# Design review: a minibinder against a LexA DNA-binding domain protein

The target was the LexA repressor DNA-binding domain-containing protein from Bacillota bacterium.

Target sequence: MINNKKFELLETILEFINDNYFSPTTTELTNILDIETEEKTSELLKELENLGLIEKKHSKSRNLALTYKGRKLLSNNMR

Starting binder sequence: NLSKKEKEEEEEEKEEQIKRLRKLLKEKQIKLPQLEKEYERVKKRKGDSKKKEEELELLETKIDNVKDTVKDYKQMIKELQ

Co-folded model of the target and the binder:
Amino acid sequence: MINNKKFELLETILEFINDNYFSPTTTELTNILDIETEEKTSELLKELENLGLIEKKHSKSRNLALTYKGRKLLSNNMR
Amino acid sequence: NLSKKEKEEEEEEKEEQIKRLRKLLKEKQIKLPQLEKEYERVKKRKGDSKKKEEELELLETKIDNVKDTVKDYKQMIKELQ
């Protein structure tokens, strides 16, 4: 189950990676989406991970990636 | 069962999505060798500094992200065909 804020977060991650070829940090996401705290952003990211929409890769920094499920979800909802 | 008009609209939407995915795929396929060349350029630079290490790590991340994107777009096109 994905709500508007989680969808917005997923979409922002995809757009950032498409523009930069690396993932955003938690701090960058917090600022882009005007979320109250980095802790809240981390909670939302964990929820996306539990839904199987993002994953963490082995790199030490900028380790967020969309799963195939996450990328396909956004592709199917785009017009 | 879908009407004839609805089936035609679905096929048109599918073809447009394939065209969009092929364009995105081509853009990433062009970008990938550019990133790989940049990685080799930085790796051949003399010295082992923290800055060089950070540059290589970022380029590896970019390369991995583009490879994943290419793989996913190819699979999405395959599923639509």

All structures and binding effects below were computed rather than measured, and should be read as predictions.

## Lysine 31 to glutamine and threonine 61 to alanine

The predicted affinity of this candidate, set against the starting design, came out far behind. Binder Lys31, in the first helix, had rested against target Tyr21, while Thr61, in the second, had only grazed target Tyr21, Phe22, Ser59 and Arg62. The candidate could not be placed reliably, and neither mutation could be singled out. The starting design remained the current lead.

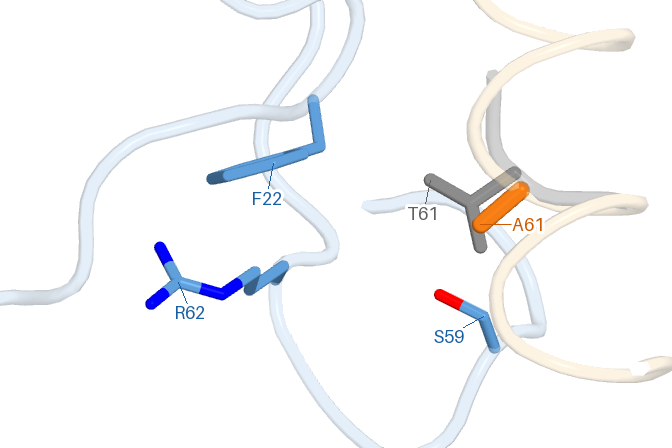
Threonine 61 to alanine, overlaid on the earlier pose, with the old side chain gray, the new one orange and target Phe22, Ser59 and Arg62 blue. Each close-up shows one of several predicted models, with close polar atoms joined by dashes; some don't hold up in repeat predictions, and the text doesn't count them.

## Glutamine 17 to valine, lysine 31 to asparagine and lysine 62 to glutamate

Swapped into the current lead, these mutations severely impaired predicted binding. Binder Gln17 had merely brushed target Ser75, but both lysines had lain against target Tyr21, with Lys62 also reaching Phe22. No dependable pose emerged. Shorter polar side chains may have covered those rings less well than the lysines' hydrocarbon stems.

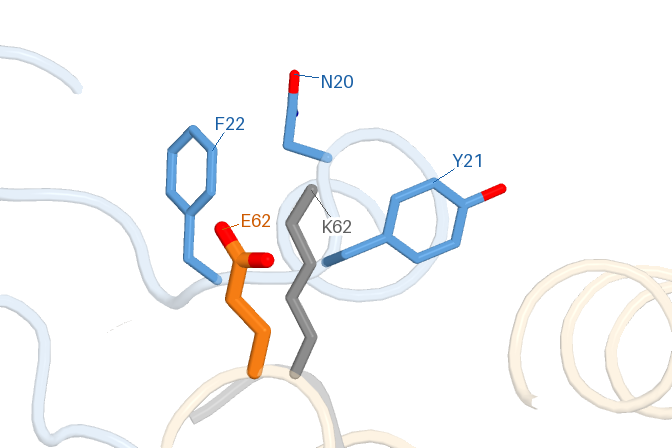
Lysine 62 to glutamate, beside target Asn20, Tyr21 and Phe22.

## Leucine 58 to arginine

Taken on its own, this mutation appeared to disfavor modeled binding strongly. Binder Leu58 had sat against Phe22 in a target loop, and with arginine the binding mode became uncertain. A charged group was probably a poor replacement at this nonpolar contact.

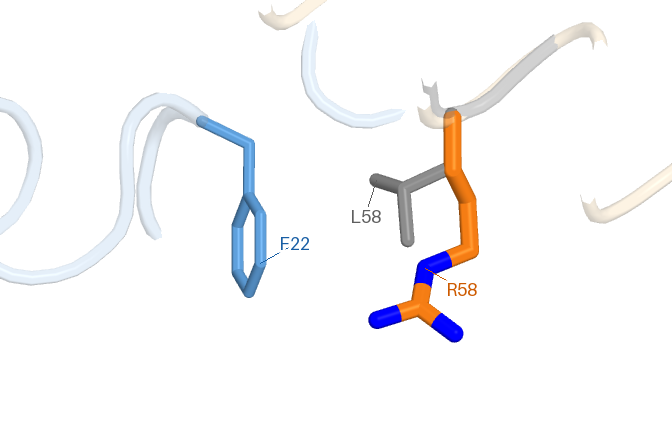
Leucine 58 to arginine, overlaid on the earlier pose beside target Phe22.

## Methionine 76 to glutamate

Following this mutation, the binder was expected to bind far less tightly. Met76, late in the second helix, had nestled against target Tyr68, Arg71 and Lys72. Glutamate kept the Tyr68 contact and formed a salt bridge with Arg71, but the binder shifted. Its Asn65 lost both a contact with target Ile17 and a hydrogen bond to the Tyr21 backbone, and its Asp68 still touched target Lys57 but no longer formed a salt bridge. The new charge pair apparently could not repay those losses.

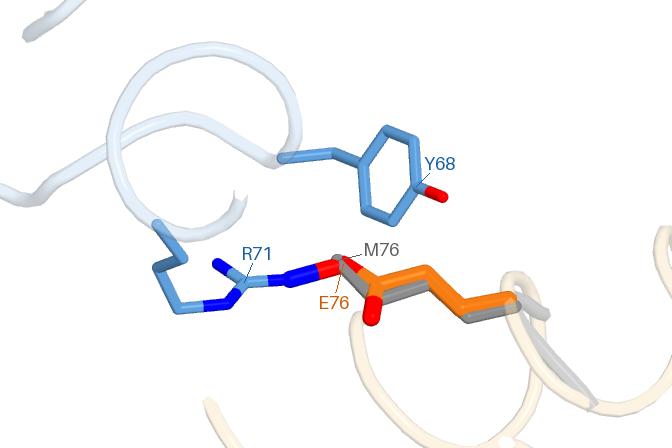
Methionine 76 to glutamate near target Tyr68 and Arg71, with the old binder overlaid on the new pose.

## Leucine 58 to glutamate

Engineered into the current lead, this mutation greatly loosened predicted binding. Where leucine had met target Phe22, glutamate made no lasting target contact. Both signs of charge had now fared badly, suggesting that the ring needed a nonpolar partner.

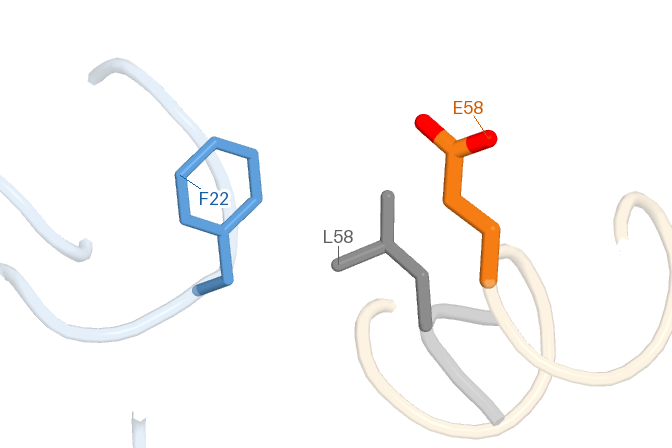
Leucine 58 to glutamate, beside target Phe22.

## Leucine 58 to phenylalanine

This candidate's computed affinity came out far behind that of the current lead. Phenylalanine still touched target Phe22, and the only loss was distant, where binder Glu79 stopped leaning on target Tyr68. The contacts did not readily explain so large a drop. Leucine's size and branched shape may have mattered as well as its hydrophobicity.

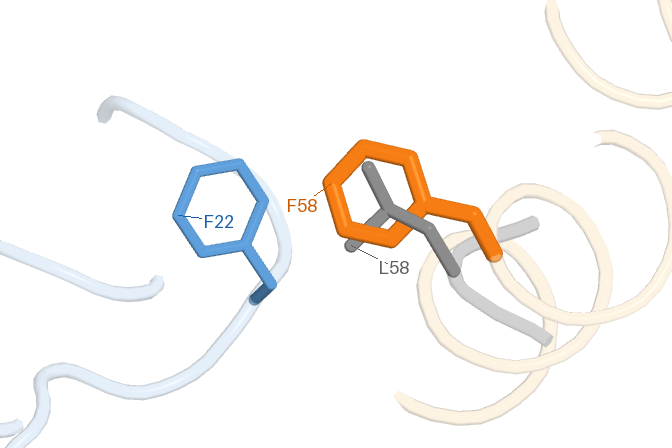
Leucine 58 to phenylalanine, beside target Phe22.

## Lysine 62 to leucine

Introduced into the current lead, this mutation sharply impaired modeled binding. Leucine, like lysine, contacted target Tyr21 and Phe22, but the pose moved. Binder Leu58 left Phe22, and binder Asn65 traded its hold on target Ile17 and the Tyr21 backbone for a hydrogen bond to Arg71. Binder Thr61 reached target Lys57, while binder Asp68 came close to the like charge of target Glu55. This rearrangement probably accounted for the penalty.

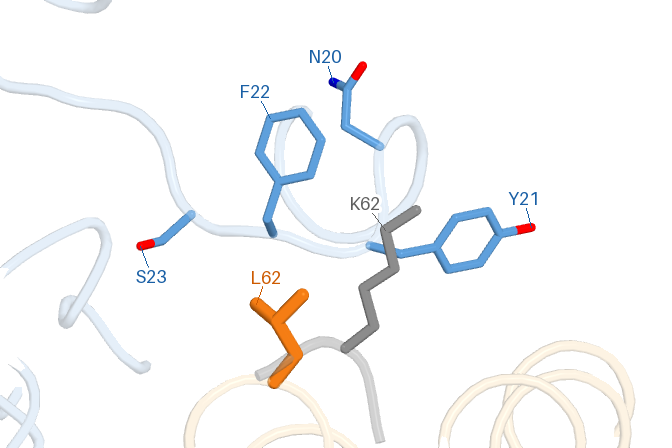
Lysine 62 to leucine, with target Asn20, Tyr21, Phe22 and Ser23.

## Glutamate 79 to leucine

By itself, this mutation was predicted to disfavor binding heavily. Near the binder's C-terminus, Glu79 had rested on target Tyr68, hydrogen-bonded to it and formed a salt bridge with target Lys72. Leucine could supply neither polar interaction, which may explain why no convincing pose was found.

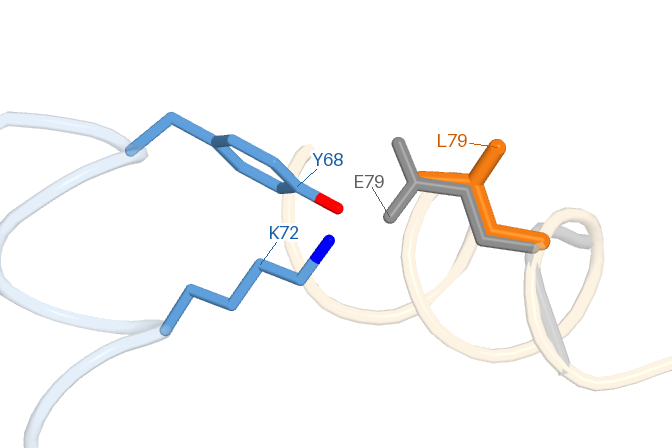
Glutamate 79 to leucine, overlaid on the earlier pose near target Tyr68 and Lys72.

## Lysine 28 to tyrosine, valine 66 to phenylalanine and aspartate 68 to tyrosine

After these mutations, the binder was expected to hold the target much less tightly. Its Lys28 had skimmed target Asn18 and Tyr21, its Val66 had abutted Tyr21, and its Asp68 had paired with target Lys57. The candidate had no trustworthy pose. Aromatic crowding and removal of the salt bridge were both plausible causes, but could not be separated.

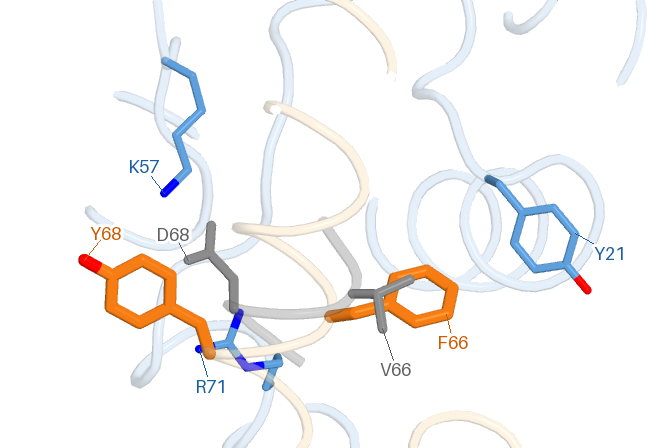
Aspartate 68 to tyrosine and valine 66 to phenylalanine, with target Tyr21, Lys57 and Arg71.

## Threonine 61 to isoleucine

Built into the current lead, this mutation tightened predicted binding. Threonine had made only glancing contacts with the target's loops, whereas isoleucine settled against target Phe22, one helical turn from binder Leu58. Replacing the hydroxyl with hydrocarbon while keeping the branching probably suited the ring. This candidate became the current lead.

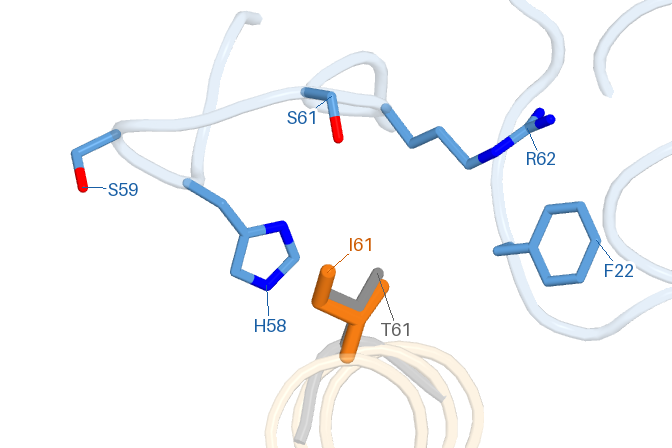
Threonine 61 to isoleucine, with target Phe22, His58, Ser59, Ser61 and Arg62.

## Leucine 58 to lysine and glutamate 79 to aspartate

Set against the current lead, this candidate fell far behind in predicted affinity. Its placement was unreliable, leaving the new contacts unknown. Lysine put a charge where leucine had met target Phe22, and aspartate, though still acidic, may have been too short to reach target Tyr68 and Lys72. Either could have been responsible.

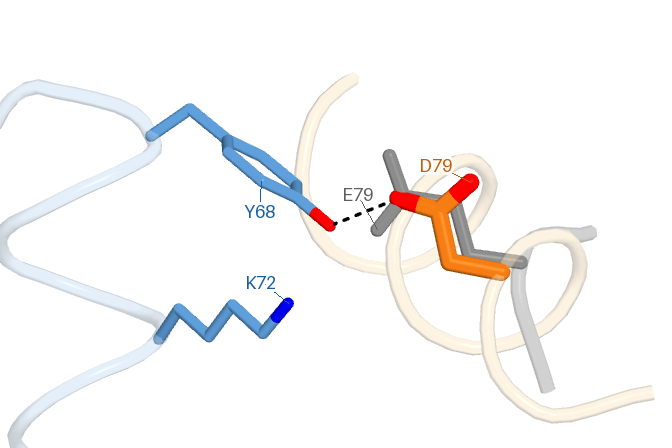
Glutamate 79 to aspartate, near target Tyr68 and Lys72.

## Leucine 21 to histidine and tyrosine 73 to leucine

Swapped in together, these mutations boosted predicted binding over the current lead. Binder Leu21 had touched target Met78; histidine instead hydrogen-bonded to target Ser75, displacing a bond from binder Gln17. Binder Tyr73 had lain against target Arg71 and Met78 and bonded to the Arg79 backbone, whereas leucine made no persistent contact. Binder Lys28 also gained a hydrogen bond to the backbone of target Asn18.

The first helix's new polar contacts may have outweighed those lost at the target's C-terminus, although neither mutation was tested alone. Both were carried forward.

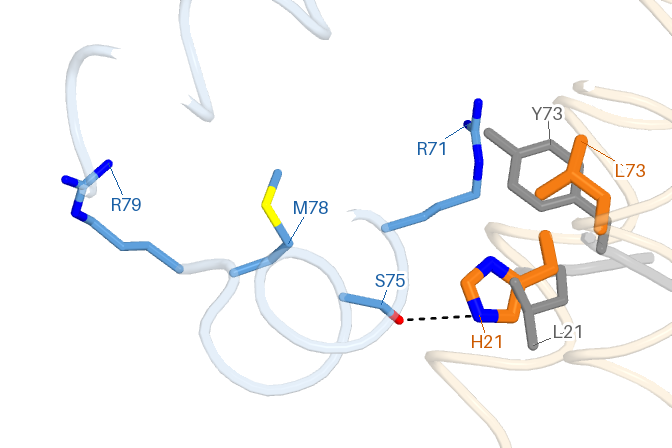
Tyrosine 73 to leucine and leucine 21 to histidine, with target Arg71, Ser75, Met78 and Arg79.

## Glutamate 6 to glutamine and lysine 31 to alanine

Taken as a pair, these mutations appeared binding-neutral in the predictions. Binder position 6 had no stable target contact before or after, and Ala31 still touched target Tyr21. Binder Leu35 joined it there while Ile61 lost contact with target Phe22, perhaps an even exchange. The current lead was kept.

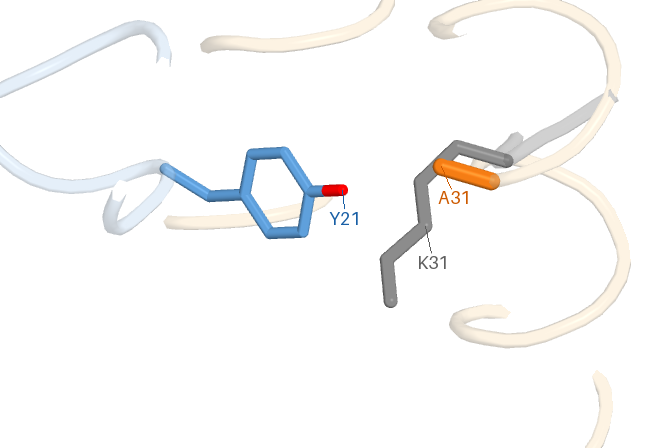
Lysine 31 to alanine, beside target Tyr21.

## Lysine 31 to alanine

Following this mutation alone, the binder was expected to bind about as tightly as the current lead. Alanine again retained the contact with target Tyr21, now joined by binder Lys28 and Leu35, and Ile61 again left target Phe22. Lysine's charge and length therefore seemed dispensable here, possibly because neighbors helped cover the ring. The current lead did not change.

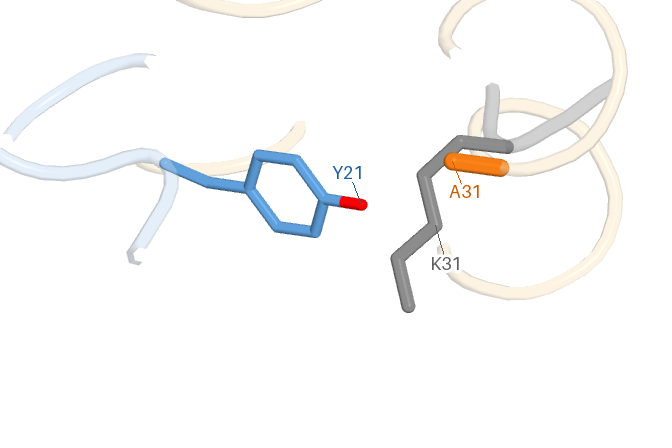
The single mutation of lysine 31 to alanine, beside target Tyr21.

## Glutamine 17 to serine, lysine 31 to phenylalanine and isoleucine 61 to tryptophan

Engineered into the current lead, these mutations loosened computed binding drastically. Serine lost glutamine's hydrogen bond to the target Ser75 backbone, while phenylalanine stayed on target Tyr21. Tryptophan spread beyond target Phe22 to Ile17, Tyr21 and Ser23 and bonded to the Arg62 backbone. Binder Arg20 took up a bond to the Ser75 backbone, and binder Leu24 met target Met78 and Arg79.

However, the hydrogen bonds from binder His21 and Lys28 disappeared, as did the contact between binder Lys62 and target Phe22. The added bulk may have disrupted interactions worth more than those it created.

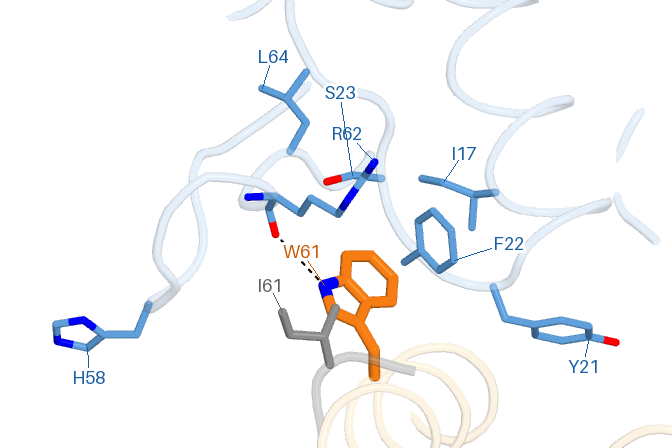
Isoleucine 61 to tryptophan, among target residues including Ile17, Tyr21, Phe22, Ser23 and Arg62.

## Glutamine 17 to methionine, asparagine 65 to phenylalanine and glutamate 79 to arginine

This candidate's modeled affinity trailed the current lead by a wide margin, and its pose was unresolved. The mutations removed side chains that had hydrogen-bonded to the target backbone at Ser75 and Tyr21, and reversed the charge facing target Lys72. Any of these could have contributed.

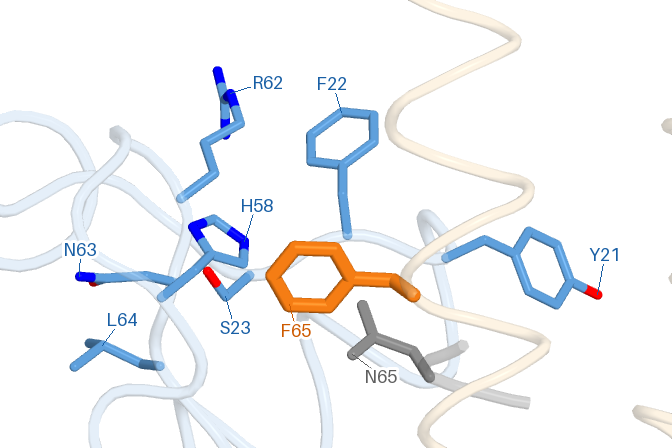
Asparagine 65 to phenylalanine, among target residues including Tyr21, Phe22, Ser23, His58 and Arg62.

## Methionine 76 to leucine

Placed in the current lead, this mutation left predicted binding essentially unaltered. Leucine reproduced methionine's contacts with target Tyr68, Arg71 and Lys72, and the binder backbone kept its hydrogen bond to Tyr68. Together with the earlier glutamate result, this suggested a need for nonpolar bulk, with some freedom in shape. Methionine was retained.

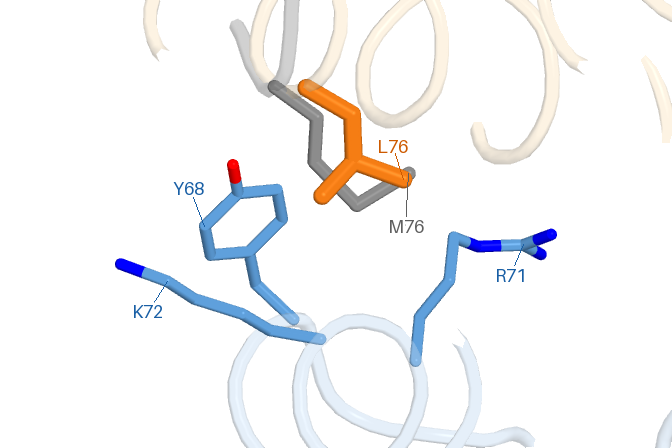
Methionine 76 to leucine, with target Tyr68, Arg71 and Lys72.

## Lysine 28 to histidine, lysine 31 to alanine and lysine 62 to methionine

Taken together, these mutations appeared to favor modeled binding. His28 gave up lysine's hydrogen bond to the target Asn18 backbone and lay against Asn18 and Tyr21. Ala31 stayed on target Tyr21, and Met62 on Tyr21 and Phe22. Binder Leu24 gained contact with Asn18, while Ile61 lost Phe22.

Methionine, long and unbranched like lysine, may have fitted where leucine had not. Since alanine alone had been neutral, the gain probably involved His28, Met62 or the combination. All three mutations were kept.

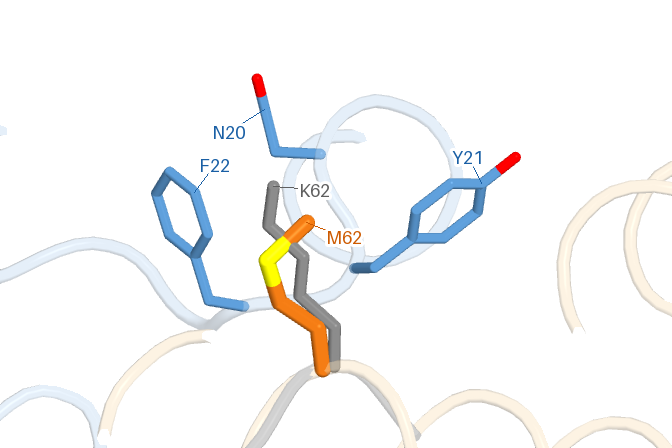
Lysine 62 to methionine, beside target Asn20, Tyr21 and Phe22.

## The resulting design

That candidate was the best overall, with predicted binding far better than the start. It carried His21, His28, Ala31, Ile61, Met62 and Leu73.

Final binder sequence: NLSKKEKEEEEEEKEEQIKRHRKLLKEHQIALPQLEKEYERVKKRKGDSKKKEEELELLEIMIDNVKDTVKDLKQMIKELQ

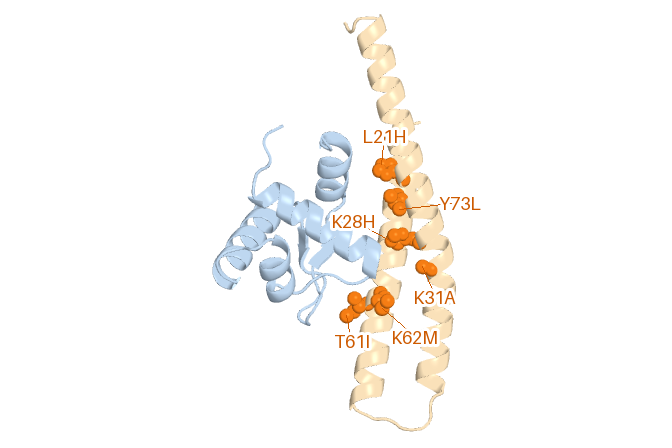
The whole final complex, with the target pale blue, the binder pale orange and side chains that differ from the start as orange spheres.

## What this target wanted from a binder

The predictions favored moderately sized hydrocarbon surfaces around target Tyr21 and Phe22. On the binder, that meant leucine at 58 and an unbranched methionine or lysine at 62, supported by Val66, His28 and alanine or lysine at 31. Isoleucine at 61 gave the only gain traced to a single mutation, although its Phe22 contact did not persist in the final design.

Against the target helix bearing Tyr68, Arg71 and Lys72, the predictions favored methionine or leucine at binder position 76 and glutamate at 79. The confidently modeled final interface also had salt bridges from binder Glu57, Asp68 and Asp72 to target Lys60, Lys57 and Arg71, respectively. Binder Asn65 hydrogen-bonded to target Lys57 and the Tyr21 backbone, and binder Gln17 and His21 to target Ser75. None of these additional polar residues was tested individually.

The predictions argued against a charge or phenylalanine at binder position 58, leucine at 62 or 79, and glutamate at 76. Combinations placing large aromatics at 61, 65, 66 or 68 also fared poorly, though the blame could not be divided. Overall, they favored modest changes that preserved the pose, and added contacts were no guarantee of tighter predicted binding.